A helical minibinder against a bacterial repressor

The starting design is a 72-residue minibinder that lays two helices against the poly-beta-hydroxybutyrate-responsive repressor from Actinomycetes. The target sequence may represent just one domain of that protein.

Target: MCGNEVRGMLRPFLLLLIHQRPDHGYELIERLADMGVADVEPGHAYRVLRSMERERLLTSSWVPSDSGPARRRYELTPEGLAELRARMSGLARFGTVLDSFLVLWKEHSELSRR

Starting design: SLEEIAEALVELGNIIMDTMKALEKLVDELEKMEGDEEAKKLKKIVLKIMDELYELADEVYLAWKKVKKEMQ

The predicted pose of the binder on its target:
Amino acid sequence: MCGNEVRGMLRPFLLLLIHQRPDHGYELIERLADMGVADVEPGHAYRVLRSMERERLLTSSWVPSDSGPARRRYELTPEGLAELRARMSGLARFGTVLDSFLVLWKEHSELSRR
Amino acid sequence: SLEEIAEALVELGNIIMDTMKALEKLVDELEKMEGDEEAKKLKKIVLKIMDELYELADEVYLAWKKVKKEMQ
Repeated sequence: MCGNEVRGMLRPFLLLLIHQRPDHGYELIERLADMGVADVEPGHAYRVLRSMERERLLTSSWVPSDSGPARRRYELTPEGLAELRARMSGLARFGTVLDSFLVLWKEHSELSRR
Repeated sequence: SLEEIAEALVELGNIIMDTMKALEKLVDELEKMEGDEEAKKLKKIVLKIMDELYELADEVYLAWKKVKKEMQ
């Protein structure tokens, strides 16, 4: 997937994953990859998370581990949930438009092959 | 030993956490200095350092995880 198109969607994707369950930065990057959003530069993801925390869309805390190094865990705020809902509504509308154009492309590609 | 390395990585993670807590207090103090342009410049630098430490903390965790896997 082209990184340029994904870069504009990273905020709503991260908000959605954190809404699903609070998590640590590295795990969020792995979860993005599992959803098909691969090749996200970790540094970029961390900057996006920090930016959203400074905007009060997220909160975070250090969670000590009994067996490993302390880790930073992110949670959504009420403001973050409102932002997520607004962004997902817009994304859903864009997806409908995108799907229509991809169907058109497939129809013309198959017709051209004949 | 791999156990000693793993323990050192845990200690490093805790040092990073303590450093971050201290930097958060510094940012809070700098924010009290409203209208001070040098305090604004320093705050920006401190926030950038904190971003790098967040990333480093995850890298320390990943290194620890790799060491723990080698111990199996």

The binder's first helix runs along target W62 and the loop from S67 to A70. Its second crosses target Y26, Y46 and several arginines, ending with binder W64 against the same loop. All structures and binding outcomes here are computed, and none has been tested by experiment. Each variant is compared with the reference, the best design up to that point.

The first variant changes V to F at position 10, L to M at 47 and L to I at 62. The old residues touch target G68, R54 (faintly) and Y26, respectively. Predicted binding is essentially unchanged, and the starting design remains the reference. F10 spreads over target S65, D66, G68 and P69, M47 meets R54, and I62 keeps Y26, so added contact need not bring a benefit.

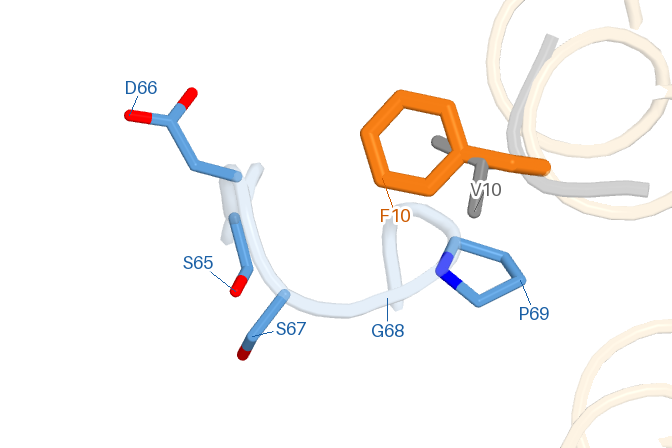
V to F at position 10 beside target S65 to P69, with the old side chain gray, the new one orange and target residues blue. Throughout, dashed lines are the polar contacts of just the one model drawn; the text goes by what most predictions agree on, which may be fewer bonds.

Next comes L to F at position 47 alone, where the second helix's leucine only grazes target R54. The result is a predicted gain, and F47 joins the reference. The ring lies against target R50 and R54, probably because a broad aromatic face suits arginine side chains.

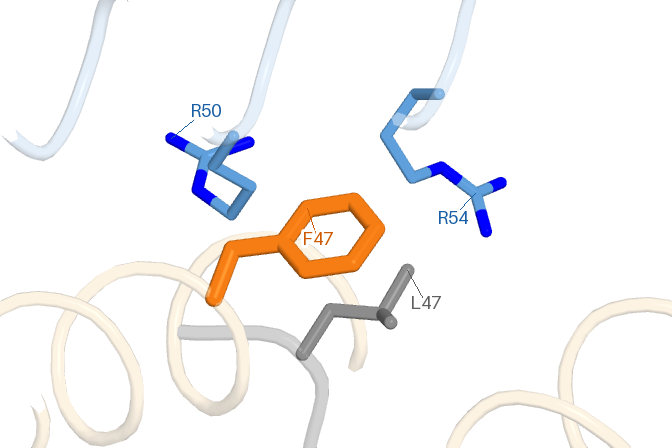
L to F at position 47, with target R50 and R54.

On the first helix, E to D at position 24 shortens a residue that forms a salt bridge with target R72. The prediction holds level, and E24 stays. Aspartate hardly reaches R72, while binder Y54 rearranges its hydrogen bonds and meets target Y74. Either the bridge matters little or that adjustment compensates.

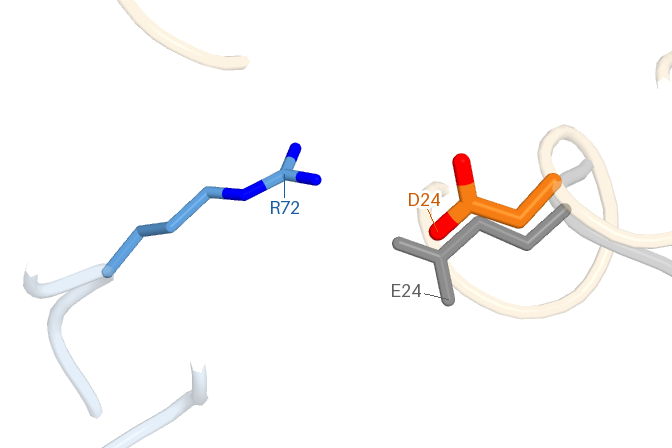
E to D at position 24, with target R72.

D to Y at position 51 replaces an aspartate that rests against target R47 and R50 and pairs with the charge of R50. This brings a predicted loss, and the variant cannot be placed reliably on the target. A bulky neutral ring is plausibly a poor substitute for a small acid among arginines.

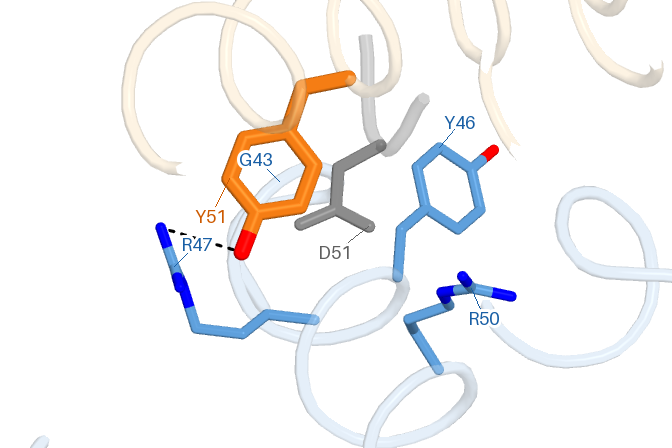
D to Y at position 51, with target Y46, R47 and R50.

Another variant combines D to Y at position 51 with K to R at 21 and L to M at 62. Besides the aspartate's arginine contacts, this involves a lysine brushing target W62 and a leucine on target Y26. Again there is a predicted loss and no trustworthy binding mode. Y51 alone does as much, so we learn little about its companions.

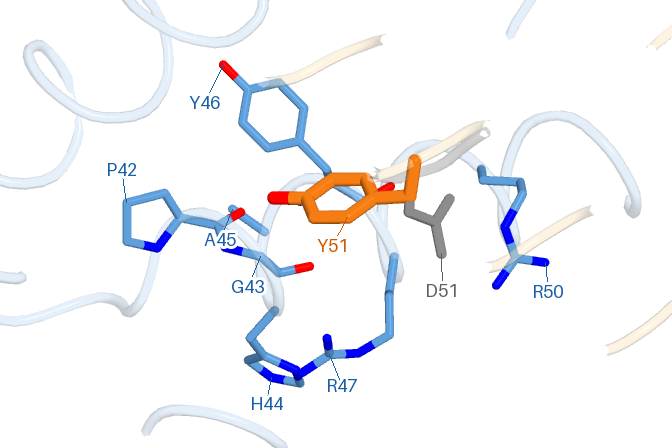
D to Y at position 51 near target Y46, R47 and R50, with the variant laid onto the earlier design's pose.

L to A at position 62 trims the side chain resting on target Y26. The prediction shows a loss. Alanine still touches Y26 but presumably covers less of it. Contacts also shift farther away, where binder F47 leaves target R50 and D51 replaces binder E31 as the partner of target R54.

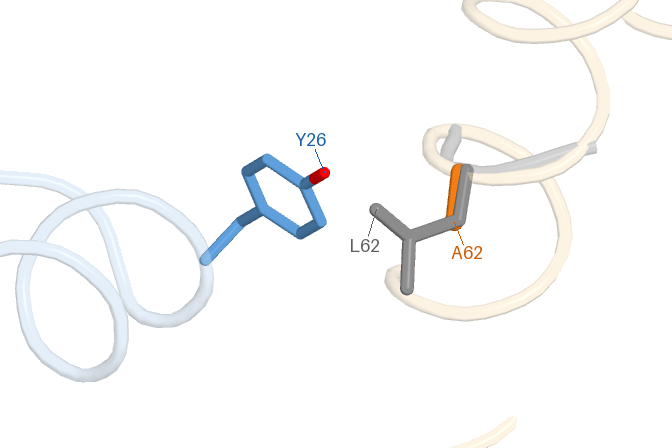
L to A at position 62 beside target Y26, with the old binder laid onto the new pose.

M to W at position 17 alters a first-helix residue lying against target W62 and A70. A large predicted loss follows, with no dependable placement of the binder. The rigid indole may not fit a space that flexible methionine can follow.

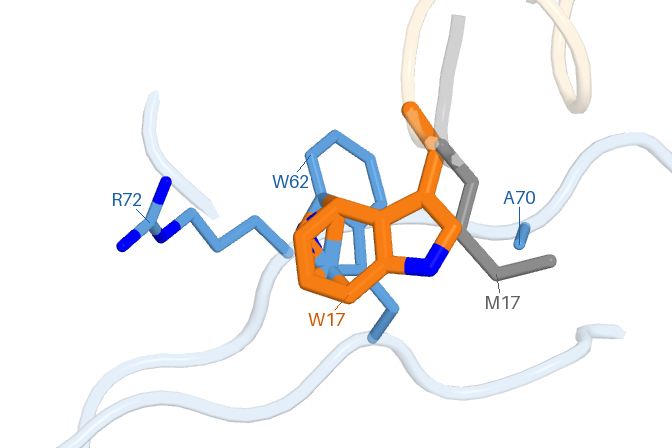
M to W at position 17, with target W62, A70 and R72.

D to E at position 58 lengthens an acid that contacts target Y26 and Y46, hydrogen bonding to the backbone of the former and to the latter. The predicted gain is large, and E58 is carried forward. Glutamate keeps the Y26 backbone bond and the Y46 packing, and reaches a salt bridge with target R71. That reach probably outweighs losing the Y46 hydrogen bond and approaching the like charge of target E27. Elsewhere, binder M50 takes over from F47 on target R50, K21 settles on target W62, and D51 pairs with target R54 in place of E31.

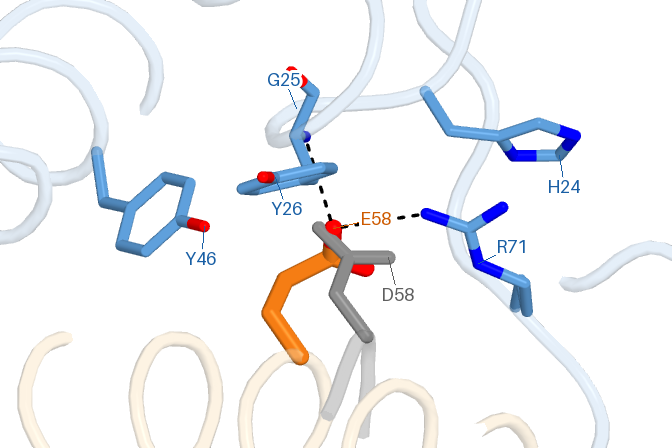
D to E at position 58, with target Y26, Y46 and R71.

With L to E at position 62, the leucine on target Y26 becomes an acid. This gives a predicted loss. Glutamate still touches Y26 and even adds a hydrogen bond to target Y46, but that may not repay the cost of partly burying a charge.

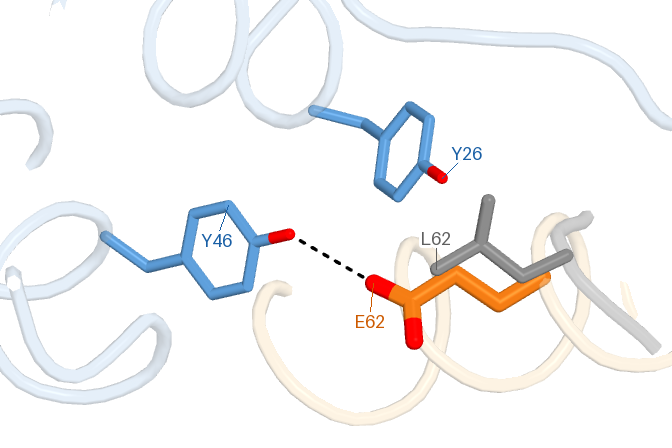
L to E at position 62, with target Y26 and Y46.

Y to F at position 61 removes the hydroxyl from a ring lying on target R71. Predicted binding barely moves, so the reference keeps tyrosine. F61 holds R71 and also touches target P69, suggesting that the hydroxyl is dispensable.

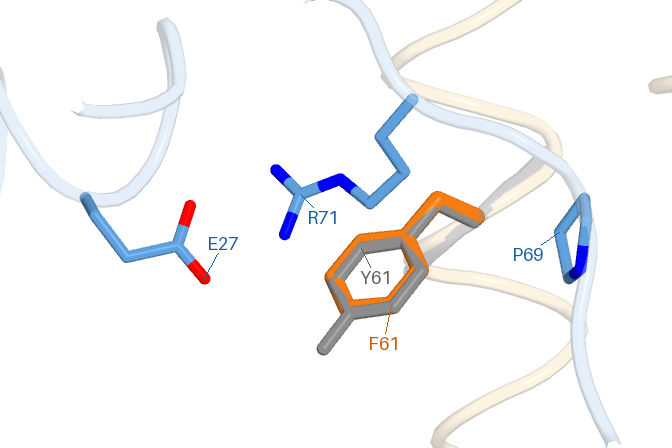
Y to F at position 61, with target E27, P69 and R71.

The next variant changes N to F at position 14, Y to F at 54 and A to M at 57. N14 skims target A70, and A57 touches target W62. Y54 sits among target Y46, R50, R72 and Y74 and hydrogen bonds to the backbone of G25. Together the changes produce a predicted loss. F14 finds no lasting partner, M57 adds target R72, and F54 keeps the packing without the hydrogen bond. That missing bond is a reasonable suspect, though the changes are not separated.

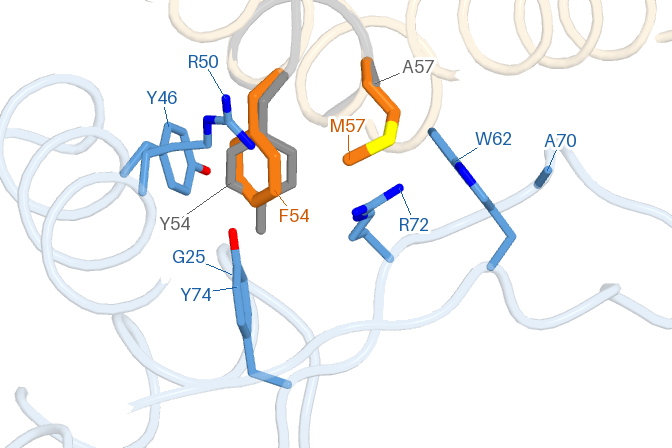
Y to F at position 54 and A to M at 57, with target G25, Y46, R50, W62, R72 and Y74.

Y to L at position 54 puts an aliphatic side chain into that same pocket by target G25. Here the predicted loss is large. Leucine retains target R50 and R72 but gives up G25, Y46 and Y74, so hydrophobic character alone seems insufficient.

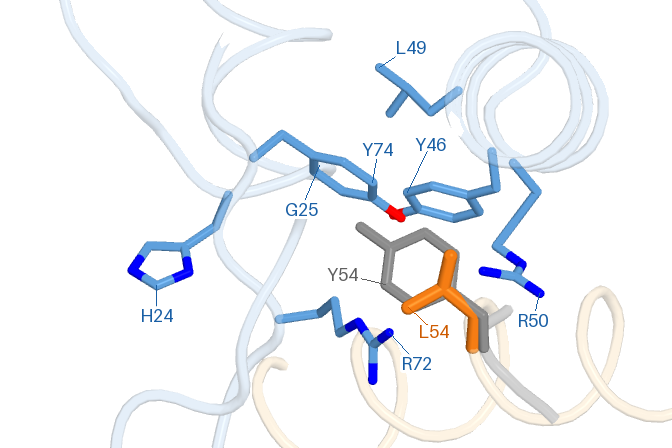
Y to L at position 54, with target G25, Y46, R50, R72 and Y74.

Y to E at position 54 offers the tyrosine's neighbors, including target R50 and R72, an acid. It registers as a predicted loss. Glutamate forms a salt bridge with R72 and a hydrogen bond to target Y74, but misses G25 and Y46, and binder M50 and D51 both leave R50. The new polar contacts apparently replace only part of what tyrosine provides.

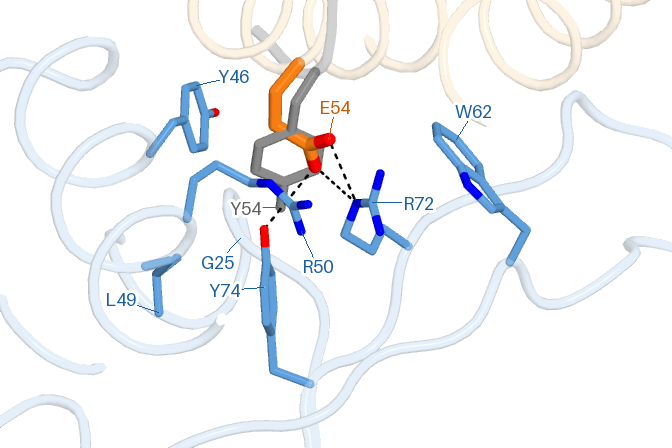
Y to E at position 54, with target G25, Y46, R50, R72 and Y74.

A further variant changes V to T at position 10, E to I at 55 and Y to F at 61. V10 touches target G68, E55 lies on target Y46 near the like charge of E41, and Y61 rests on target R71. The combination yields a predicted gain, and all three enter the reference. T10 and F61 each add target P69, while I55 meets Y46 and R47. Binder N14 now hydrogen bonds to the backbone of target A70, and E52 pairs with target R47. Relief of charge repulsion at 55 could help, but no single change can be credited, and F61 alone was neutral.

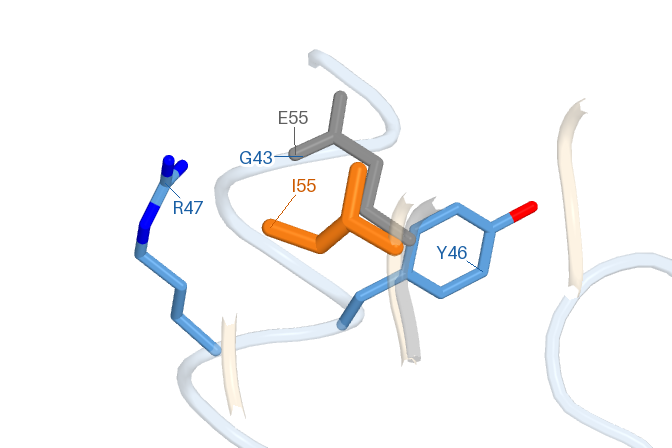
E to I at position 55, with target G43, Y46 and R47.

Then come E to I at position 24, F to V at 47 and K to E at 65. The old residues bridge to target R72, lie on R54, and lightly touch Y26 and E30, respectively. The outcome is a large predicted loss. I24 has no stable contact, V47 scarcely reaches R54, and E65 rests on Y26. Binder Y54 also loses its bond to target G25. Weakening several contacts at once may explain the size of the drop.

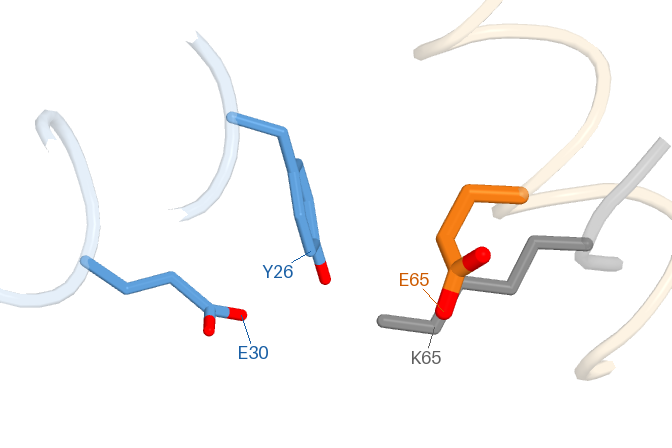
K to E at position 65, with target Y26 and E30.

Y to N at position 54 puts a short amide where the tyrosine spans target G25, Y46, R50, R72 and Y74. A predicted loss results. Asparagine touches only R50, probably being too short to cross the pocket.

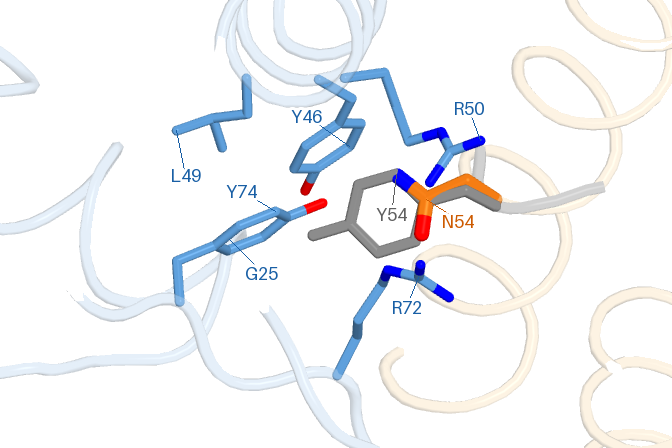
Y to N at position 54, with target G25, Y46, R50, R72 and Y74.

E to V at position 52 removes the acid paired with target R47. The prediction is about even, and E52 remains. Valine makes no persistent contact and binder M50 slips off target R50, so this salt bridge appears to contribute little.

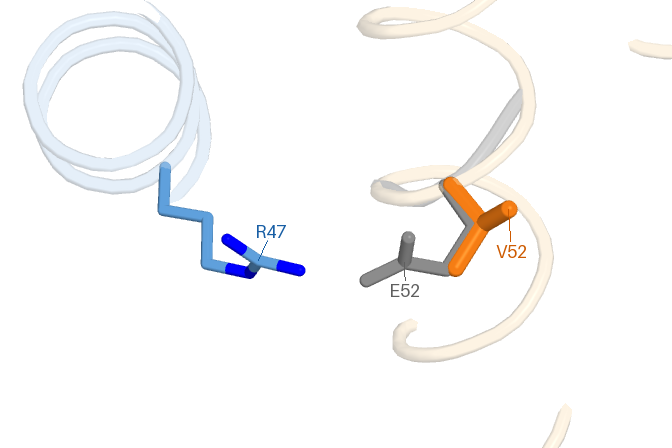
E to V at position 52, with target R47.

Y to S at position 54 keeps a hydroxyl but removes the ring that carries it toward target G25. This variant shows a large predicted loss. Serine touches only target R50, presumably leaving the pocket empty. The contacts do not explain why it fares worse than asparagine.

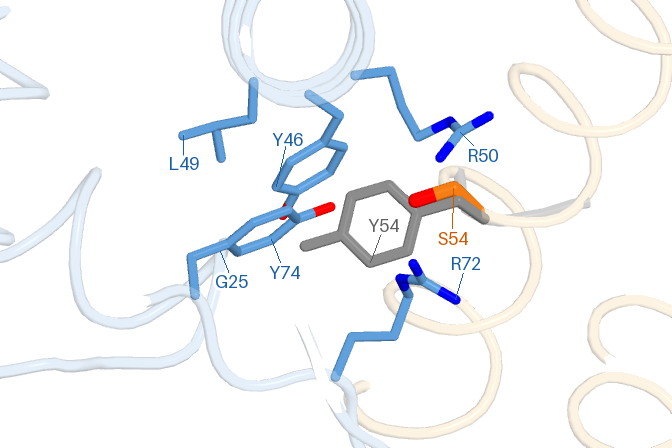
Y to S at position 54, with target G25, Y46, R50, R72 and Y74.

The best design overall carries T10, F47, I55, E58 and F61. It shows a large predicted gain over the start, and its interface is modelled with confidence.

Final design: SLEEIAEALTELGNIIMDTMKALEKLVDELEKMEGDEEAKKLKKIVFKIMDELYILAEEVFLAWKKVKKEMQ

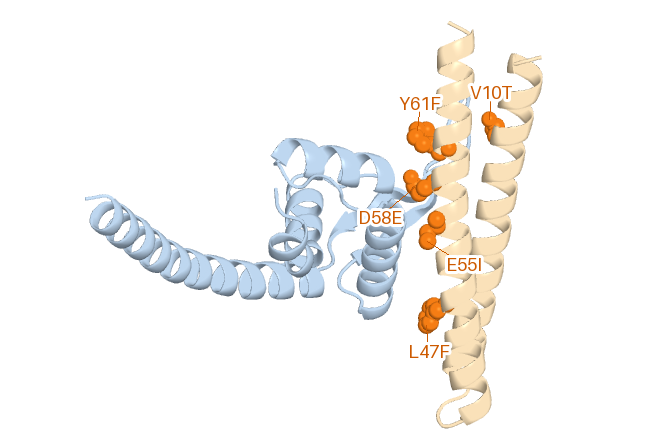
The final complex, with the target pale blue, the binder pale orange and side chains that differ from the start as orange spheres.

For this target, the predictions favor a binder anchored by tyrosine at 54, filling the pocket among target Y46, R50, R72 and Y74 and bonding to the G25 backbone. They favor glutamate at 58, long enough to reach target R71, a small acid at 51 beside target R50, and phenylalanine at 47 against target R54. Methionine suits 17 by target W62, and leucine, or perhaps isoleucine, suits 62 on target Y26. Either tyrosine or phenylalanine serves at 61, while T10 and I55 are supported only in combination with F61. The salt bridges from 24 and 52 each look expendable. The predictions argue against bulky aromatics at 17 or 51, a tiny or acidic side chain at 62, and giving up the tyrosine at 54.